A nanobody against a viral tail protein

The nanobody covered a patch of short strands and connecting loops, edged by a small helical turn, on a tail protein from a viral metagenome. That surface mixed exposed aliphatic side chains and threonines with several aspartates.

The target sequence: MSIRVLLGGGAAAVAARWQEDEFTAMLAQTVFTLSFTPLDLDTVTVRVNGVLYDDVADWTVLATTLTWLDTPFALAAGDSVIARYIR

The starting nanobody: EVQLVESGGGLVQAGGSLRLSCAASGSISSALAVGWYRQAPGKQRVVVASIKVGDRIKYSNSVKGRFTISRDNAKNTVYLQMNSLKPEDTAVYYCWLVNPSVEKYWGQGTQVTVSS

Backbone model:
């Protein structure tokens, strides 16, 4: 068998790390592709021009897709979007 | 285009409960987010609760533990169960939806008044 390989095989492959992705928005851009799928969506934070926006209504993440929901405002060209998350 | 119609508002004493409903004219299952905002007299509109893609539910700190958001995708309806109501919860409550193209829709609102 052995089951020994199964006990170590999947979990040891990747250690959790902080990731920071920085984007410069195009006018009214809503979709941004993250470098990795976040390991835990509760760790994701999103800042626009240095201001933190919460995940109740301002943005969402599914897989590698970060979507700005435009609920606070539409992004202007040149706006800085920074996503931080554990991968 | 999606139309949203809220109902279930009314007058209730502090400590009471109300259940709000939001009927959508189109599919809510494909939405990026659905949820509730409220606006108290003389105040800015604030977020209350949301259901986001991947069935992620979030609440503002002011309502956690007291309010429960849910939806019935077959009926295209979003609900807000409001328990332990306080006078501070008095507001017009609006349903909102963001579709996959990031188009936003809101209803006309339903008044909730909590008397002490």
């Amino acid at each position: 068998m052995s089951i020994r390989v199964l006990l170590g095989g999947g979990a040891a492959a990747v250690a959790a790390r902080w990731q920071e992705d920085e984007f410069t928005a195009m006018l009214a851009q809503t979709v941004f592709t993250l470098s990795f799928t976040p390991l835990d969506l509760d760790t994701v934070t999103v800042r626009v021009n240095g201001v933190l926006y919460d995940d109740v209504a301002d943005w969402t993440v599914l897989a590698t897709t970060l979507t700005w929901l435009d609920t606070p405002f539409a992004l202007a060209a040149g706006d800085s979007v920074i996503a931080r998350y554990i991968r | 285009e999606v139309q949203l119609v809220e109902s279930g508002g009314g007058l209730v004493q502090a400590g009471g409960s109300l259940r709000l409903s939001c009927a959508a004219s189109g599919s809510i299952s494909s939405a990026l987010a659905v949820g509730w905002y409220r606006q108290a007299p003389g105040k800015q509109r604030v977020v209350v609760a949301s259901i986001k893609v991947g069935d992620r539910i979030k609440y503002s700190n002011s309502v956690k533990g007291r309010f429960t958001i849910s939806r019935d995708n077959a009926k295209n309806t979003v609900y807000l169960q409001m328990n332990s109501l306080k006078p501070e919860d008095t507001a017009v409550y609006y349903c909102w939806l963001v579709n996959p193209s990031v188009e936003k829709y809101w209803g006309q609102g339903t008044q909730v008044t909590v008397s002490s």

All structures and all gains or losses in binding were computed, and none was checked by experiment. Residues are numbered sequentially along each chain, without an antibody numbering scheme.

At the start, the binder's CDR2 lay across target V56, T60 and L62 and paired R56 and K58 with target D42 and D55. Framework V47 rested on target V56 and A57, while CDR1 and CDR3 met at target L69. This was the initial template, the best design so far, against which mutations were judged.

The first design combined L32->F in CDR1, V53->I in CDR2 and V102->M in CDR3, and was predicted to destabilize the complex severely. In the template, L32 and V102 shared target L69, and V53 lay against target T60 and L62. All three replacements were larger and may have crowded these sites, but the variant could not be placed reliably.

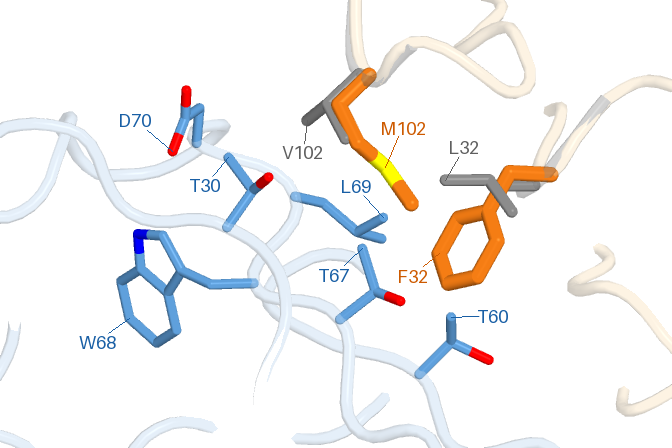
V102->M and L32->F overlaid on the template pose near target T30, L69 and D70, with old side chains gray, new ones orange and target residues blue. These views use one predicted model apiece and draw its polar contacts as dashes; the discussion ignores those that don't recur across predictions.

V53->L, K58->N and V102->G together were computed to be very unfavorable. Asparagine lacked the charge that paired K58 with target D42 and D55, and glycine had no side chain to cover target T30, L69 and D70. Either loss could have mattered, though no dependable pose emerged.

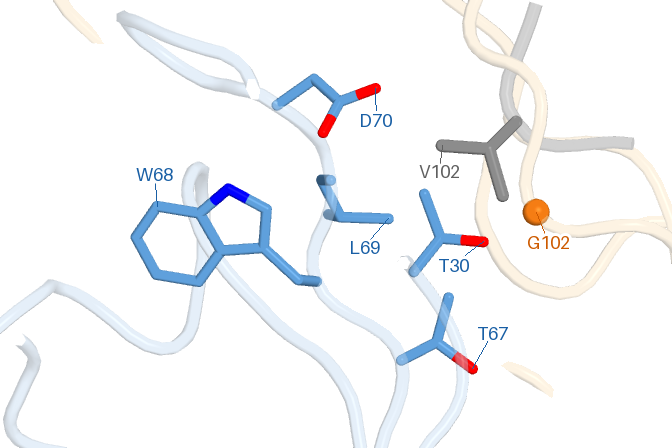
V102->G beside target T30, L69 and D70.

R56->D in CDR2 was predicted to stabilize the complex. The aspartate still leaned on target L41 but gave up arginine's salt bridges to target D42 and D55, and binder K104 stopped packing against target D70. These contacts did not explain the gain, since an acid would normally be unwelcome among aspartates. This design became the template.

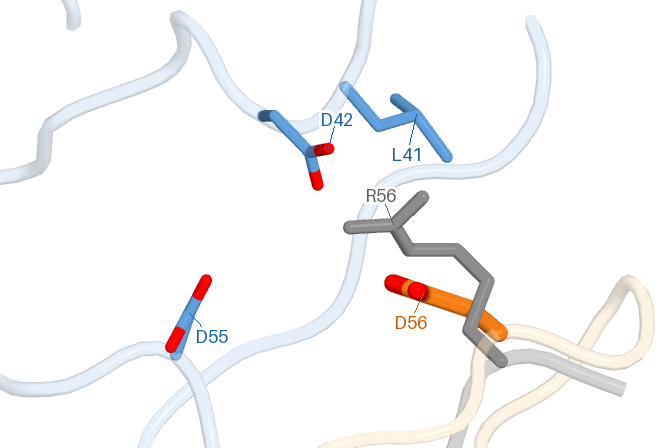
R56->D with target L41, D42 and D55.

L32->P was predicted to be strongly deleterious. The leucine had made a hydrophobic contact with target L69, whereas the mutant found no convincing binding mode. Proline may have shortened that reach or distorted CDR1.

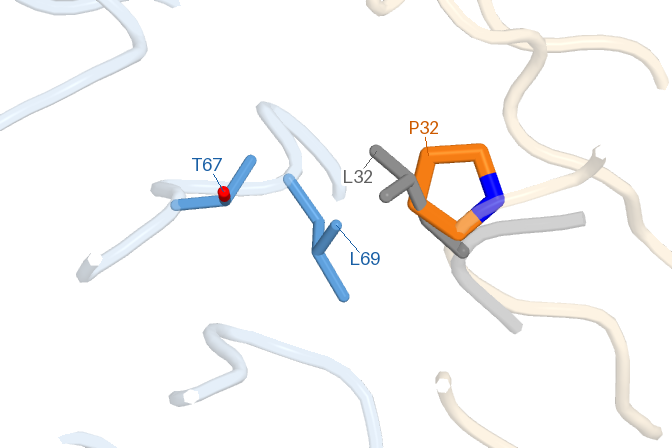
L32->P near target T67 and L69.

For S50->F in CDR2, the computed effect was highly unfavorable. Serine had touched target V56 and hydrogen-bonded to its backbone. Phenylalanine lay on target A57 instead, and binder Y37 and W96 both lost hold of that alanine, suggesting that the rigid ring displaced its neighbors.

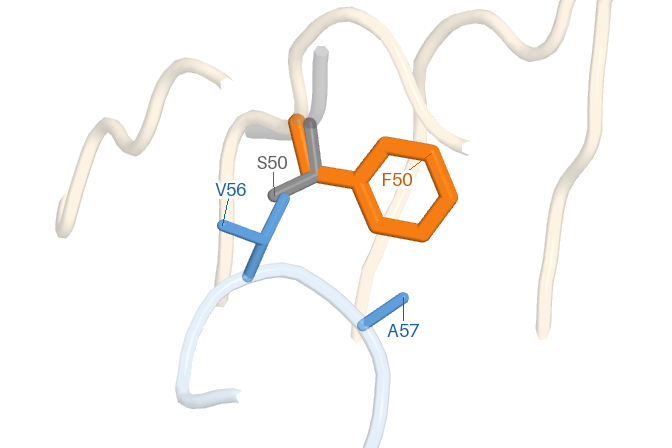
S50->F next to target V56 and A57.

A design with V53->L, Y59->W and K104->W was predicted to be deleterious. L53 kept target L62 but lost T60, while binder position 59 still only grazed target V56. In CDR3, W104 retained the hydrogen bond to the target L69 backbone and packed on T71, but binder Y37 left target A57. The added bulk apparently did not offset the lost packing.

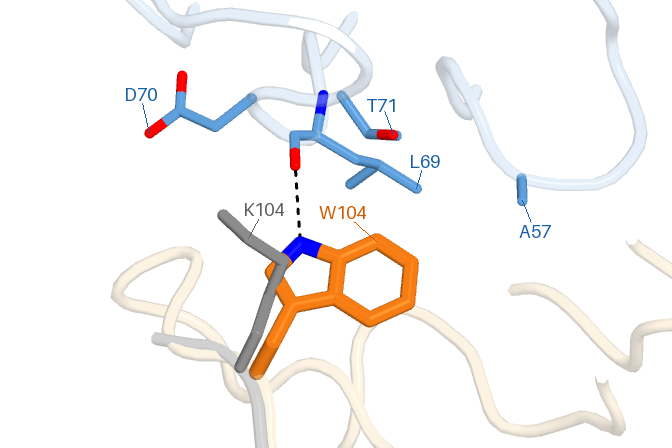
K104->W among target L69, D70 and T71.

L32->Y, G54->A and V102->A were together predicted to destabilize the complex greatly. They enlarged one partner of target L69, shrank the other and added a methyl group where binder G54 had skimmed target L62. Without a reliable pose, the cause remained open.

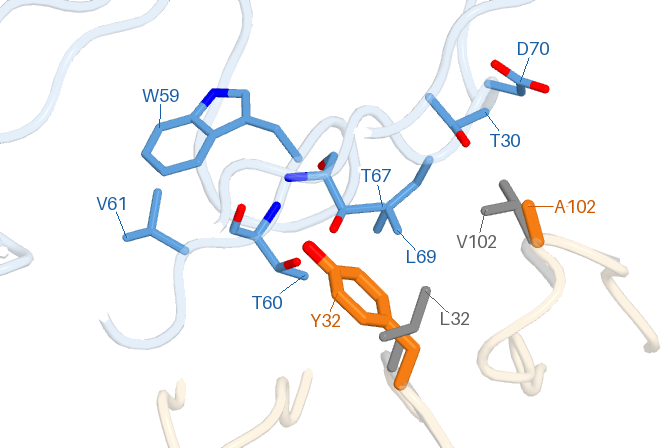
V102->A and L32->Y superimposed on the template pose near target T30, T67 and L69.

W96->V in CDR3 was computed to be strongly unfavorable. Tryptophan had reached target A57, whereas valine made no lasting contact with the target and was probably too short to span the gap.

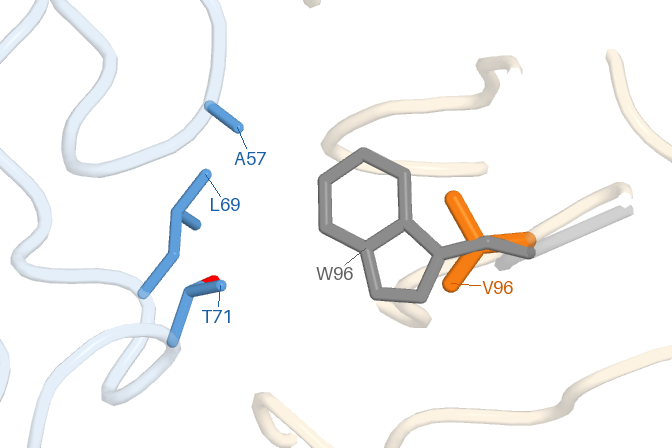
W96->V with target A57, L69 and T71.

The combination of S50->M, W96->F and V102->I was predicted to be beneficial. Methionine stayed on target V56 without serine's hydrogen bond, the ring at binder position 96 switched from target A57 to T71, and isoleucine kept valine's contacts with target T30, L69 and D70. Binder K104 regained its packing on target D70, although Y37 lost target A57 and K58 lost its salt bridge to target D55. A better hydrophobic fit was plausible, but no single mutation could be credited. All three joined D56 in the new template.

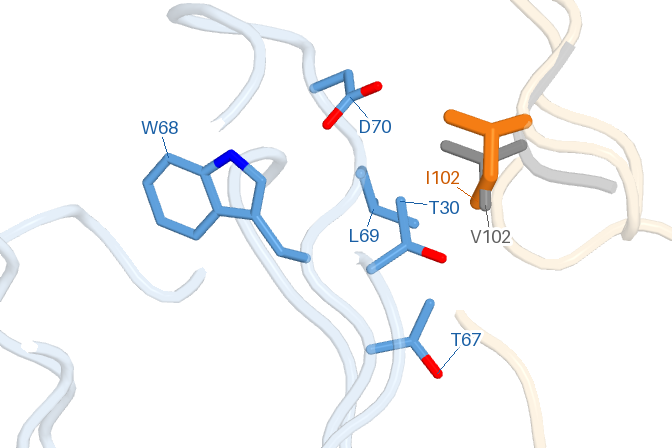
V102->I against target T30, L69 and D70.

With L32->Y, V53->I and F96->M, the complex was predicted to be much less stable. Y32 touched target T67 as well as L69 and I53 kept valine's partners, but M96 scarcely reached target T71. Binder D56 came off target L41, and the K104 hydrogen bond moved from the backbone of target L69 to that of D70. The interface seemed to have shifted and loosened.

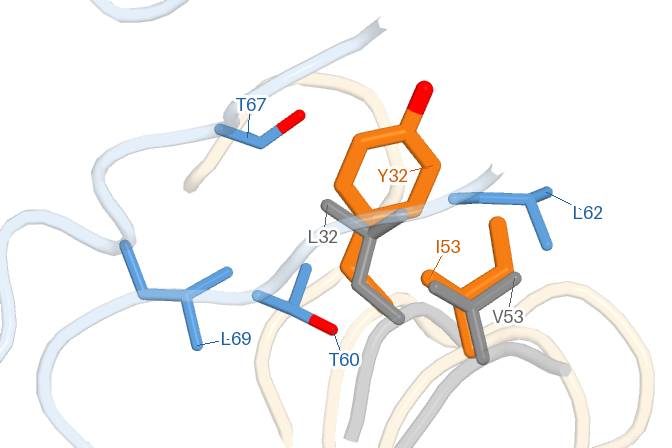
V53->I and L32->Y near target T60, L62, T67 and L69.

V53->I, F96->I and V98->P gave a design computed to be very unfavorable, and its position on the target was uncertain. It lacked the ring that had met target T71, and proline may have bent CDR3 where V98 had brushed target L69.

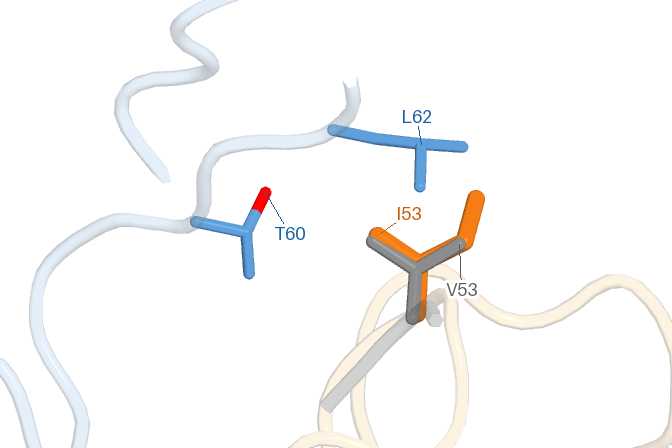
V53->I beside target T60 and L62.

L32->H was predicted to destabilize the complex markedly. Histidine kept the contact with target L69 and added T67, so lost packing partners were not the explanation. A polar ring probably suited the target leucine less well than an aliphatic chain did.

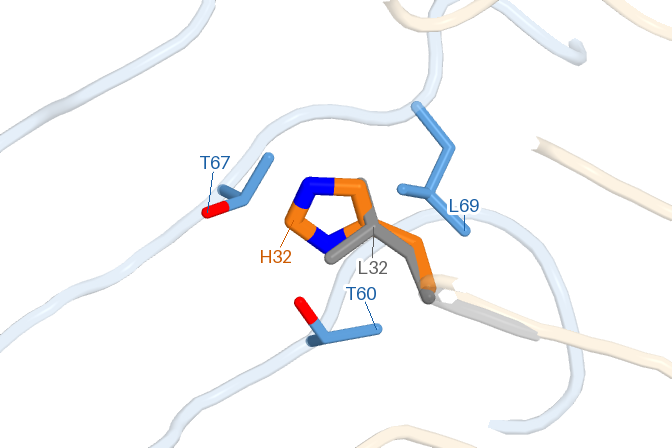
L32->H near target T60, T67 and L69.

Making M50->H, V53->F and I102->L at once was predicted to be highly deleterious. Rings replaced the side chains on target V56 and on T60 and L62, and the branch point moved in the residue facing target L69. Poor fit was conceivable, but there was no trustworthy pose to show it.

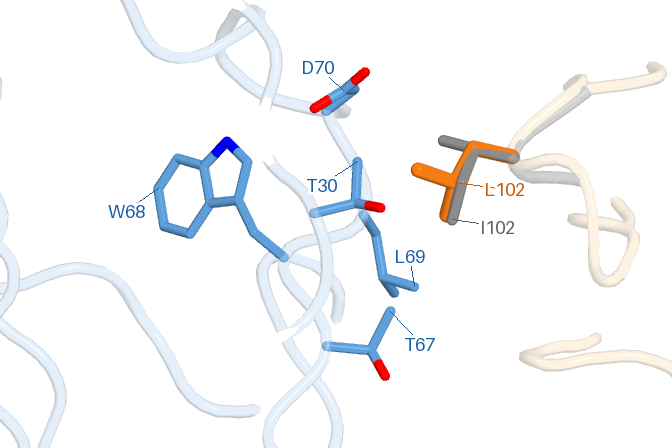
I102->L laid onto the template pose by target T30, L69 and D70.

The CDR2 mutations M50->K, K52->F and K58->T were computed to be strongly unfavorable. The binder adopted a different pose, with K50 bridging to target D42 and D54, F52 on target T43 and T45, and T58 against target L52 and D54. Binder K52 had hydrogen-bonded to the backbone of target D55 and W59, which a phenylalanine side chain cannot do, and losing that anchor may have contributed to the move.

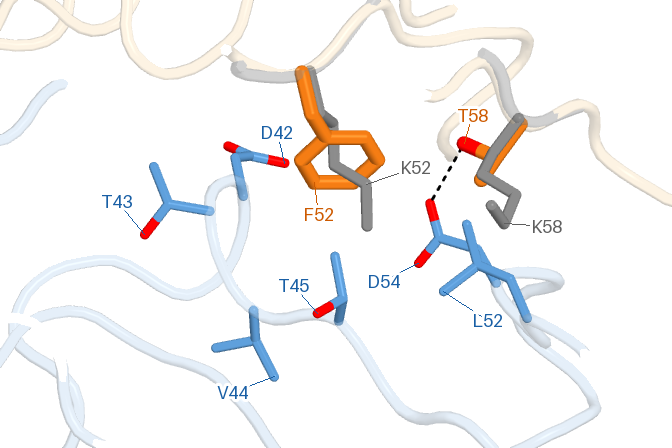
K52->F and K58->T near target D42, T43, T45 and D54, with the old binder laid onto the new pose.

Y59->I in CDR2 was predicted to be deleterious. Both residues made only glancing contact with target V56, and binder K58 even recovered its salt bridge to target D55. The contacts offered no explanation, though tyrosine may have supported the binder's own structure.

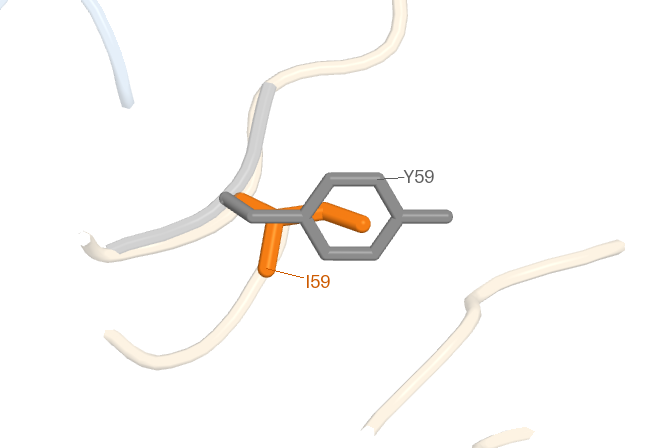
Y59->I, with no target residue close enough to draw.

For M50->V, K58->L and I102->F, a large destabilization was predicted. The design shortened the side chain on target V56, removed the charge facing target D42 and put a ring against target L69. No credible complex was obtained to separate these effects.

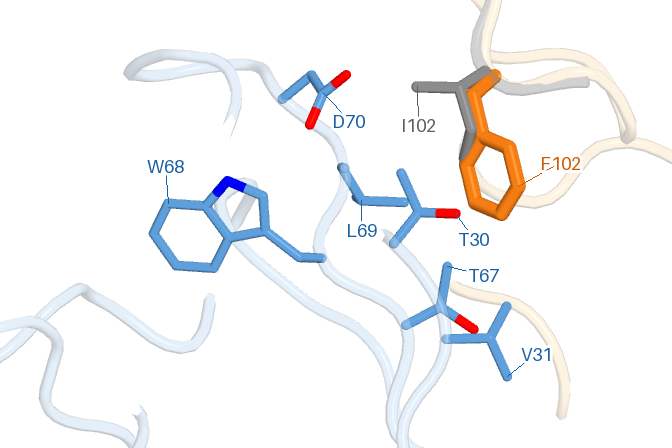
I102->F overlaid on the template pose near target T30, L69 and D70.

V53->T, D56->E and K58->H were jointly computed to be highly unfavorable. Threonine brought a hydroxyl to the site by target L62, glutamate lengthened an acid already near target D42, and the mostly neutral histidine was a doubtful substitute in K58's salt bridge. With the pose unresolved, these remained possible causes only.

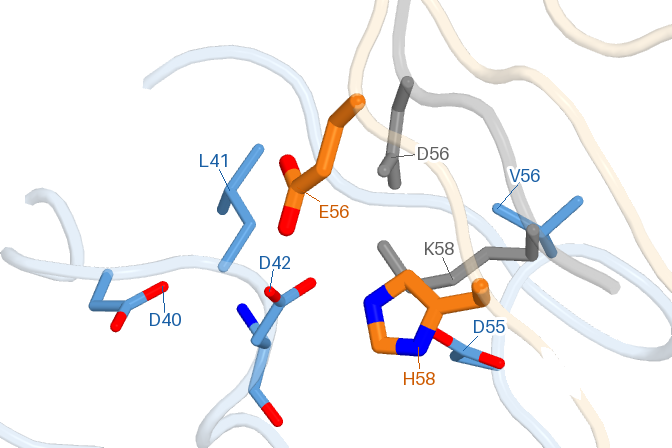
K58->H and D56->E near target L41, D42 and D55.

M50->S, D56->R and K58->N were predicted to be severely deleterious, again without a reliable pose. Two of these restored starting residues, while the third removed the lysine paired with target D42. The returning arginine evidently did not rescue the combination.

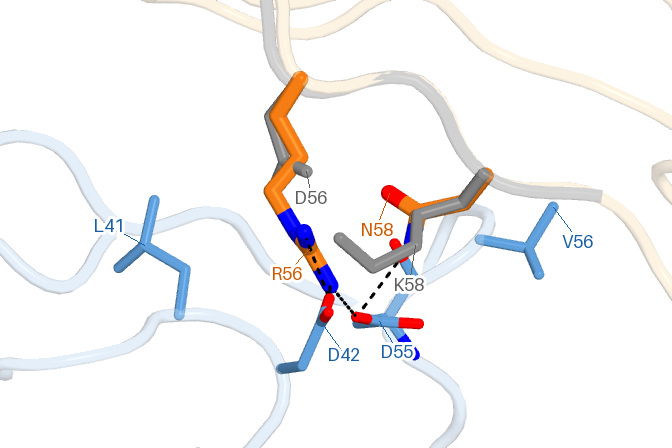
K58->N and D56->R near target L41, D42 and D55.

The best design carried S50->M, R56->D, W96->F and V102->I. It was predicted to form a much more stable complex than the starting nanobody, with moderate confidence in the modelled interface.

Its sequence: EVQLVESGGGLVQAGGSLRLSCAASGSISSALAVGWYRQAPGKQRVVVAMIKVGDDIKYSNSVKGRFTISRDNAKNTVYLQMNSLKPEDTAVYYCFLVNPSIEKYWGQGTQVTVSS

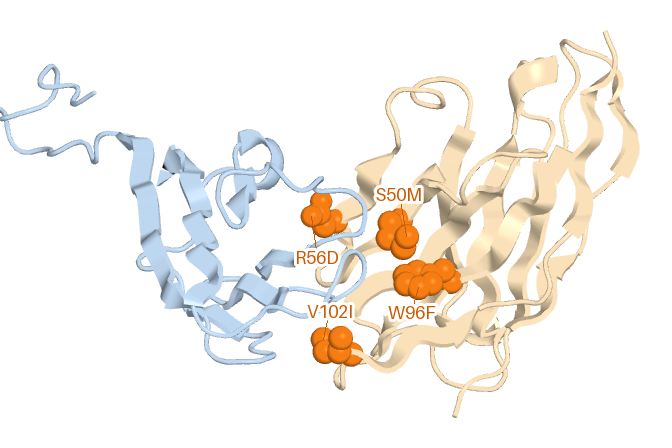
The final complex, with the target pale blue, the binder pale orange and the mutated side chains as orange spheres.

The predictions favored aliphatic coverage of this target's exposed hydrophobic residues: binder L32 and I102 on target L69, V53 on target T60 and L62, and V47 and M50 on target V56. Binder position 96 appeared to need an aromatic ring to reach the surface. Binder K52 and K104 hydrogen-bonded to the target backbone, and K58 paired with target D42. Every design replacing one of these lysines or V53 fared worse, although always alongside other mutations.

At binder position 56, aspartate was favored over arginine despite the nearby target D42, so salt bridges alone were a poor guide. The single mutations argued most directly against proline or histidine at binder position 32, phenylalanine at 50, valine at 96 and isoleucine in place of Y59.